Researcher: The target is a DUF4279 domain-containing protein from Ruminococcus: MEGIMVEFILWTDNPKTDIDKISHYIGIQPIEKKRIGEIRYIGPNKNIEKINEESSLLYSTDYIKTVEVEHAMPKMIDMLKPNLKNIISVINQYKLHAKFCVVVDLPEKPIIYFSSDVIKAMAQLSAEIEFDMYIG

The starting binder is a nanobody: QWQLVESGGGLVQAGGSLRLSCTASAVTLKFYQLGWYRQTAGNEREWVALIYTDGTTNYADSVKGRFTISRDNAKNTVYLQMNSLKPEDTAVYYCTAVILLKSGQWITYWGQGTPVTVSS

Where do they meet?

Modeller: The structures here are models, and every effect on binding is predicted from them rather than measured. Numbering runs sequentially along each chain, without an antibody scheme.

The site spans strands and loops. The binder's CDR1 lies against target Met1, Glu2, Tyr134 and Ile135. CDR3 reaches across the strands, meeting target Val103 and Tyr134 and the acidic Glu7, Glu130 and Asp132. CDR3 and the framework also contact the target stretch from Ile42 to Asn45. Each round makes a swap in the template, the best design so far.

Researcher: What does Val98→Lys do in CDR3?

Modeller: Computed binding goes down sharply. Valine rests against target Pro44, whereas the lysine variant has no reliable bound position. A long, charged side chain probably fits this nonpolar contact poorly.

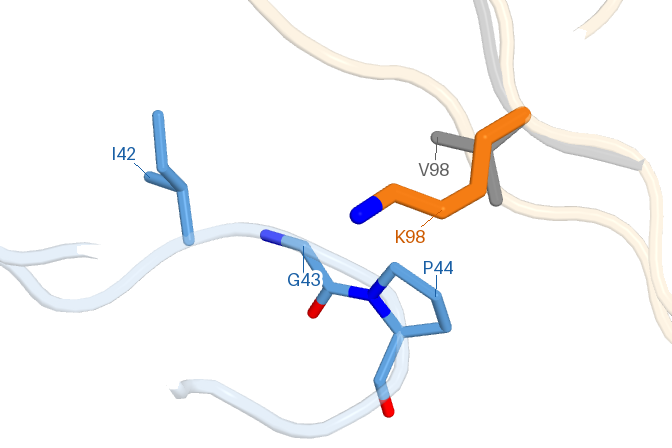
Val98→Lys is overlaid on the template's pose, with the old side chain gray, the new one orange, and target Ile42, Gly43 and Pro44 blue. Dashes in these pictures mark polar contacts in a single prediction; the text follows the consensus of the predictions, so the two can differ.

Researcher: And Ala26→Asn in CDR1?

Modeller: It scores far below the template. Alanine's backbone hydrogen-bonds to that of target Met1, and the variant cannot be placed with confidence. Asparagine could make the same bond, so that contact doesn't explain the drop.

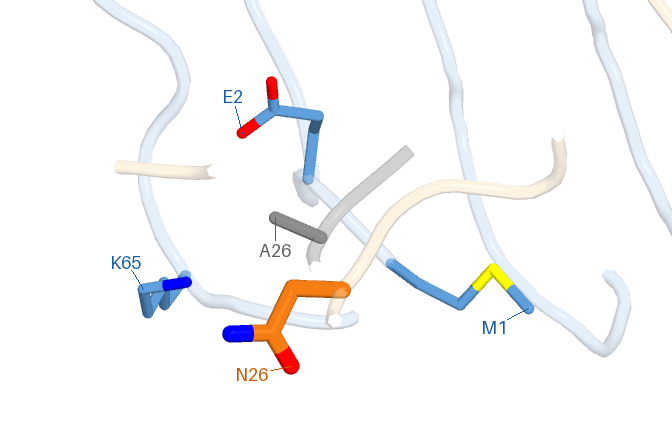
Ala26→Asn is overlaid on the template's pose near target Met1, Glu2 and Lys65.

Researcher: What about Phe31→Met, in the same loop?

Modeller: That is expected to hurt badly. The ring lies against target Tyr134 and Ile135, and with methionine no convincing complex emerges. A flexible chain may be a poor substitute for a broad, flat face.

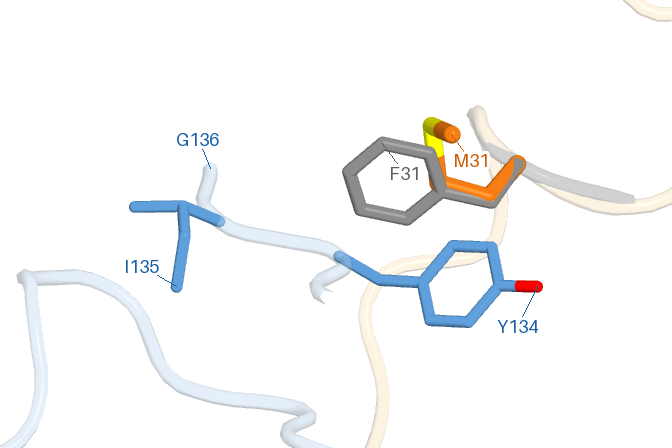
Phe31→Met is overlaid on the template's pose beside target Tyr134, Ile135 and Gly136.

Researcher: How does Lys30→Arg fare next door?

Modeller: Predicted affinity is far lower. Lysine only grazes target Ile135 and Gly136, yet the arginine variant's placement is uncertain. Such light contacts offer no explanation.

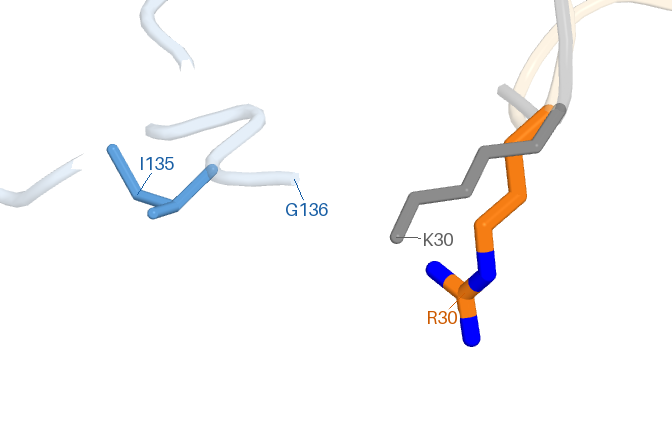
Lys30→Arg is overlaid on the template's pose by target Ile135 and Gly136.

Researcher: And Leu100→Tyr in CDR3?

Modeller: It is predicted to be very harmful. Leucine just brushes target Tyr134, and tyrosine leaves no dependable pose. The larger ring might disturb the loop, though the contacts don't establish that.

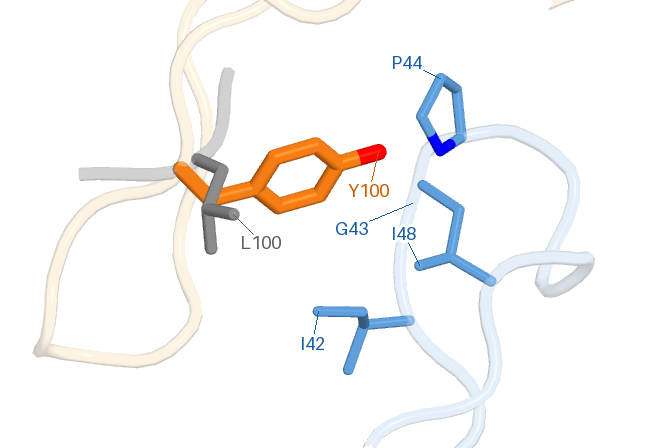
Leu100→Tyr is shown with target Ile42, Gly43, Pro44 and Ile48.

Researcher: What happens with Gln105→Lys, further along CDR3?

Modeller: Computed binding falls steeply, so the starting design remains the template. Glutamine hydrogen-bonds to target Glu7 and leans on Leu58, while the lysine variant has no trustworthy pose. A positive charge near that glutamate is apparently not enough.

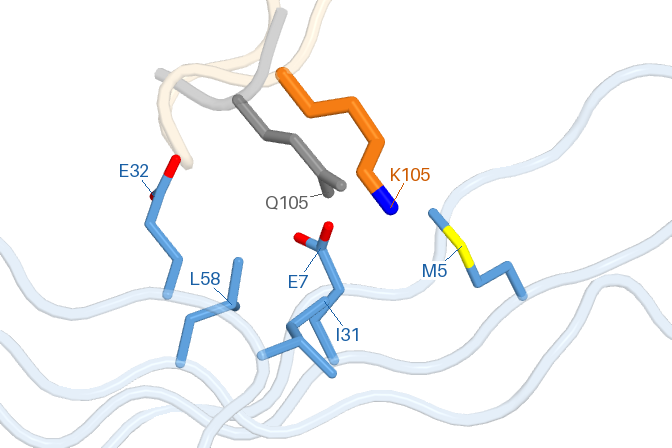
Gln105→Lys is shown near target Met5, Glu7 and Leu58.

Researcher: And its neighbour, Trp106→Glu?

Modeller: This swap is expected to help, and it enters the template. Tryptophan rests on target Ile42. Glutamate instead hydrogen-bonds to the backbone of target Gly43 and forms a salt bridge with Lys46. That loop seems to reward a complementary charge more than aromatic bulk.

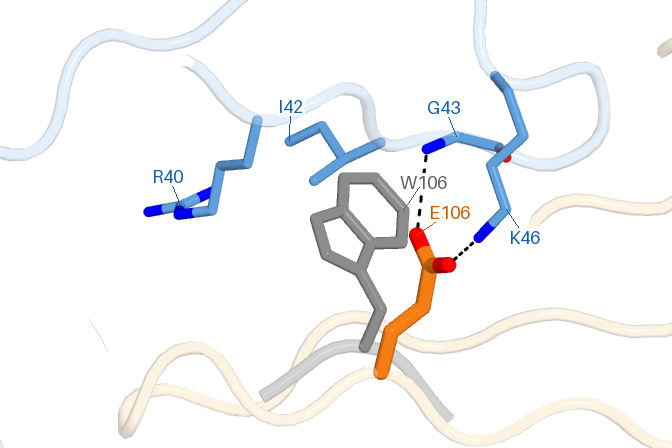
Trp106→Glu is shown with target Arg40, Ile42, Gly43 and Lys46.

Researcher: What does Gln105→Arg do on that template?

Modeller: Predicted affinity is higher, and arginine is carried forward. It keeps the contact with target Leu58, turns the hydrogen bond to Glu7 into a salt bridge, and hydrogen-bonds to Ser60. Elsewhere, binder Thr28 gains a hydrogen bond to target Asp105, and binder Lys30 settles against target Gly136.

Arginine's branched tip may span partners that lysine cannot. However, the lysine variant lacks binder Glu106, so the comparison is imperfect.

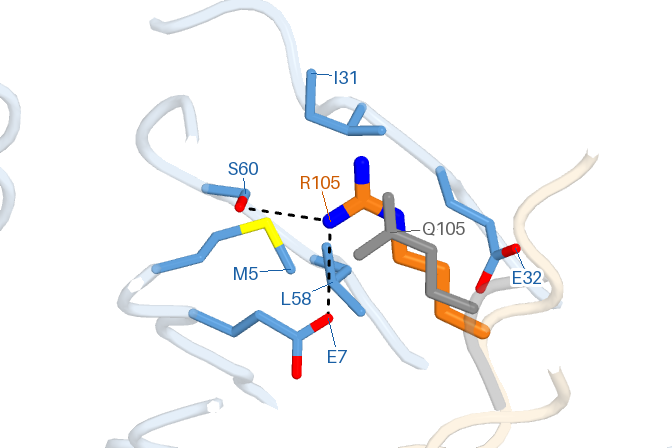
Gln105→Arg is shown among target Glu7, Leu58 and Ser60.

Researcher: How about Thr28→Ser in CDR1?

Modeller: It scores level with the template, which keeps threonine. The hydrogen bond to target Asp105 gives way to faint contact with Asp105 and Gly136, while binder Leu100 picks up target Ile42. That bond appears dispensable.

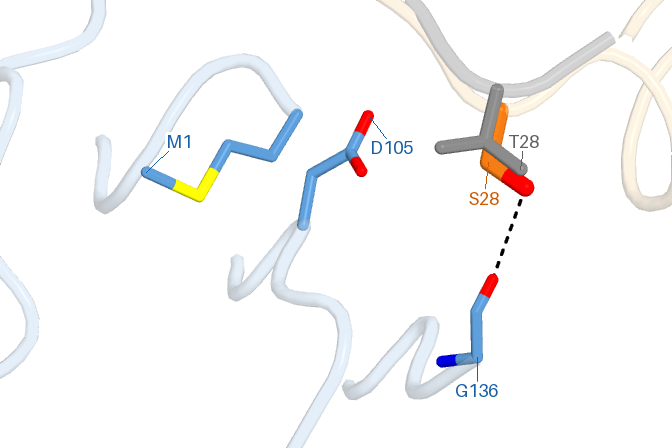
Thr28→Ser is shown near target Met1, Asp105 and Gly136.

Researcher: And Tyr109→His in CDR3?

Modeller: It is predicted to be harmless but no gain, so tyrosine stays. Tyrosine hydrogen-bonds to target Glu2, which histidine hardly reaches, suggesting that this bond adds little.

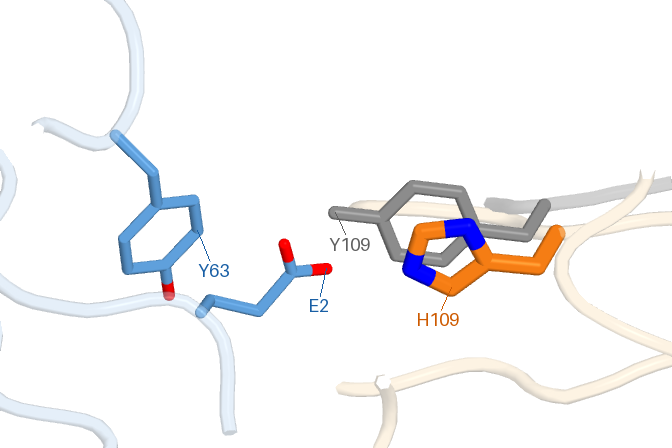
Tyr109→His is shown with target Glu2 and Tyr63.

Researcher: What comes of Gln33→Asp in CDR1?

Modeller: Computed binding goes up, making this the template. Both side chains sit against target Pro44, and the new contact is elsewhere, between binder Leu100 and target Ile42. The shorter, acidic residue may help the loops settle, but the contacts leave the cause unclear.

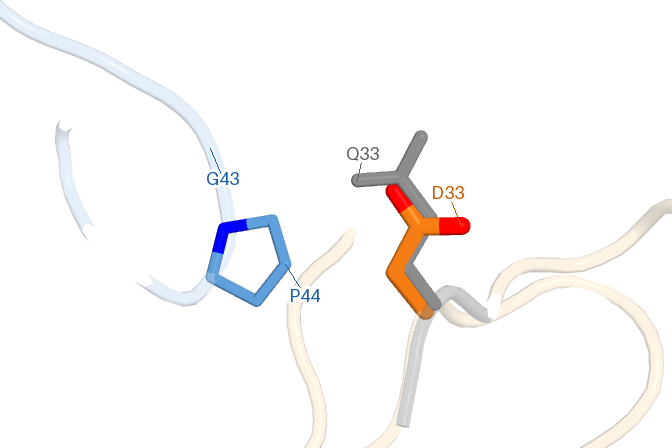
Gln33→Asp is shown beside target Gly43 and Pro44.

Researcher: And Leu50→Tyr in CDR2?

Modeller: It scores below the template and is dropped. Leucine nestles against target Pro44 and Asn45. Tyrosine keeps those contacts and adds hydrogen bonds to their backbone. Perhaps fitting the ring and stripping water from its hydroxyl cost more than those bonds return.

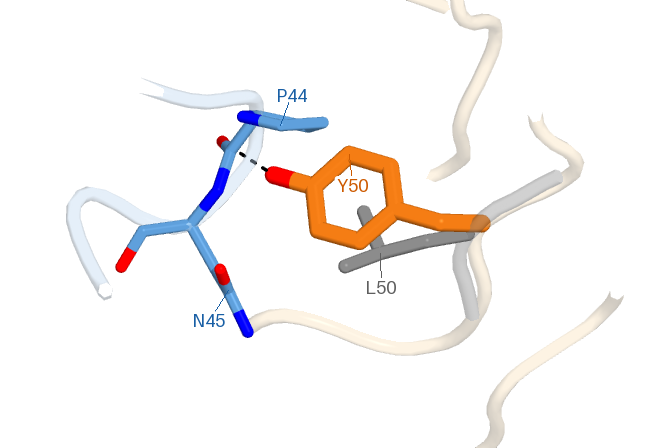
Leu50→Tyr is shown with target Pro44 and Asn45.

Researcher: What about Tyr32→Phe in CDR1?

Modeller: Predicted affinity is about the same, and the template stands. Neither ring has a lasting target contact, so the hydroxyl seems unimportant. Binder Leu100 loses touch with target Ile42 at no evident cost.

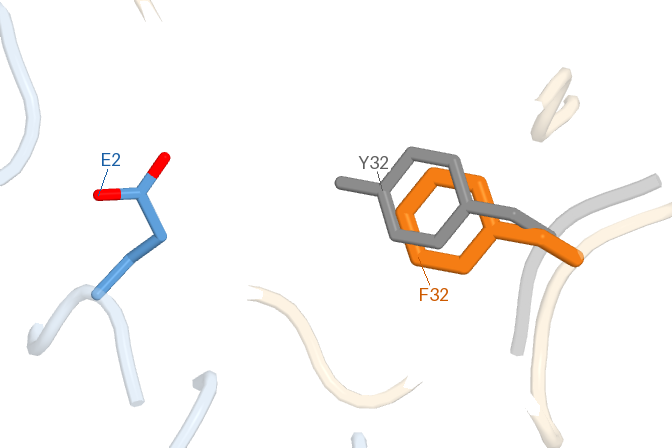
Tyr32→Phe is shown with target Glu2.

Researcher: How does Lys30→Arg fare on the current template?

Modeller: Computed binding is essentially unchanged, so lysine stays. Its contact with target Gly136 is replaced by arginine's hydrogen bond to the Ile135 backbone, and binder Leu100 leaves target Ile42. The same swap scores far below the starting design, so its effect seems to depend on the surrounding interface.

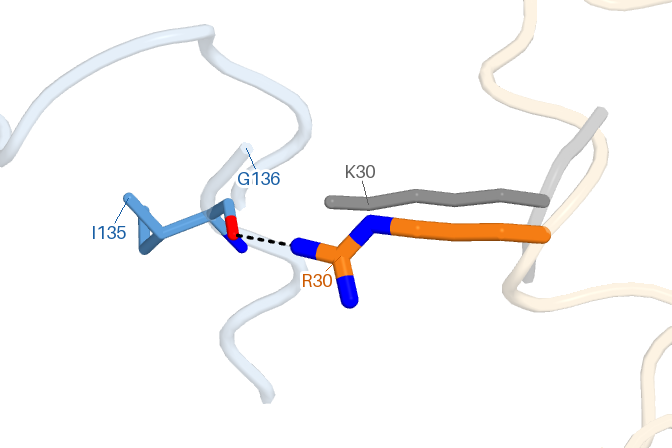
Lys30→Arg is shown beside target Ile135 and Gly136.

Researcher: And Thr28→Lys?

Modeller: It is expected to make little difference and is not kept. The hydrogen bond to target Asp105 becomes a salt bridge, and lysine also lies against target Gly136. With threonine, serine and lysine scoring alike, this position looks tolerant.

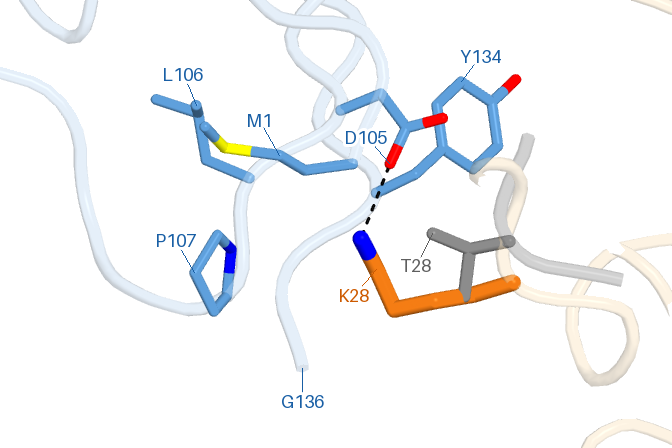
Thr28→Lys is shown near target Asp105, Tyr134 and Gly136.

Researcher: What does Glu106→Asn do in CDR3?

Modeller: Predicted affinity is lower, so glutamate stays. In this template it touches target Ile42, bonds to the Gly43 backbone and pairs with Lys46. The shorter, neutral asparagine only skims Ile42 and Gly43. Binder Gly104 also loses its backbone hydrogen bond to target Lys34, although binder Arg105 gains contact with target Met5. Together with the tryptophan result, this suggests that negative charge and reach matter here.

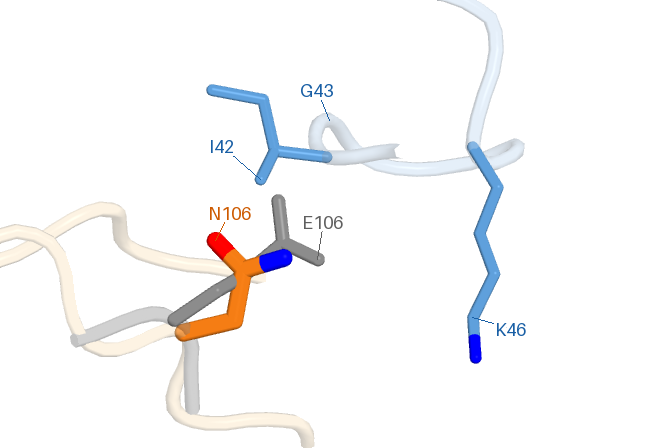
Glu106→Asn is shown with target Ile42, Gly43 and Lys46.

Researcher: And Phe31→Ile in CDR1?

Modeller: That is expected to hurt, and phenylalanine is retained. Isoleucine keeps target Tyr134 but loses Ile135. Binder Lys30 gains a hydrogen bond to the backbone of target Gly136, while binder Leu100 parts from target Ile42. As with methionine, being hydrophobic seems insufficient without the ring's shape.

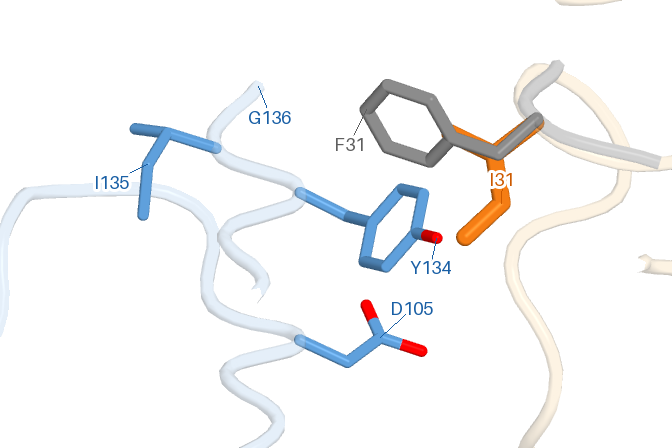
Phe31→Ile is shown near target Tyr134, Ile135 and Gly136.

Researcher: What about Ser103→Tyr in CDR3?

Modeller: It scores far below the template and is set aside. Serine's hydrogen bond to target Glu7 disappears. Tyrosine presses against target Ile9, Lys99, Cys101 and Glu130, hydrogen-bonds to Lys99 and Glu130, and bonds through its backbone to target Lys34. Binder Gly104 switches its backbone bond from target Lys34 to Arg40, and binder Arg105 meets target Met5. The added contacts may come at the price of a strained loop and a less well paired Glu7.

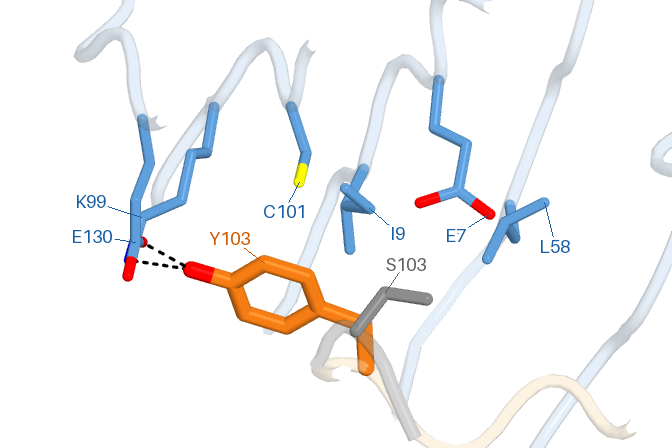
Ser103→Tyr is shown among target Glu7, Ile9, Lys99, Cys101 and Glu130.

Researcher: Which design ranks highest overall?

Modeller: The one carrying Gln33→Asp/Gln105→Arg/Trp106→Glu. It scores far above the start and has a confidently predicted interface.

Its sequence is: QWQLVESGGGLVQAGGSLRLSCTASAVTLKFYDLGWYRQTAGNEREWVALIYTDGTTNYADSVKGRFTISRDNAKNTVYLQMNSLKPEDTAVYYCTAVILLKSGREITYWGQGTPVTVSS

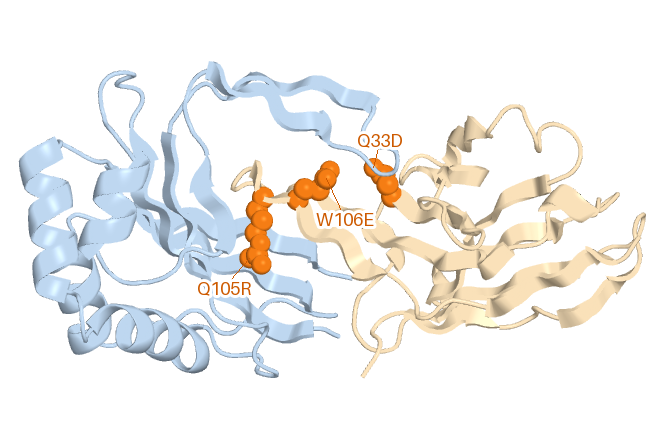
The whole final complex shows the target in pale blue and the binder in pale orange, with side chains that differ from the start as orange spheres.

Researcher: So what does this target want from a binder?

Modeller: The predictions favor well-placed charges in CDR3: Arg105 facing target Glu7 and Ser60, and Glu106 facing target Gly43 and Lys46. They also favor a small hydrogen-bonding residue at binder position 103, and Phe31's ring against target Tyr134 and Ile135. Around target Pro44, they prefer the binder's compact Asp33, Leu50 and Val98. Binder Ile99, Leu101 and Lys102 cover the strands, though no round tests them.

Binder positions 28, 32 and 109 tolerate the swaps tried, while position 30 depends on context. The predictions argue against tyrosine at binder positions 50 and 103 and, at least in the starting design, against Asn26, Lys98, Tyr100 and Lys105. Extra contacts alone do not reliably raise predicted affinity, which seems to depend more on matching each side chain's size and charge to its place.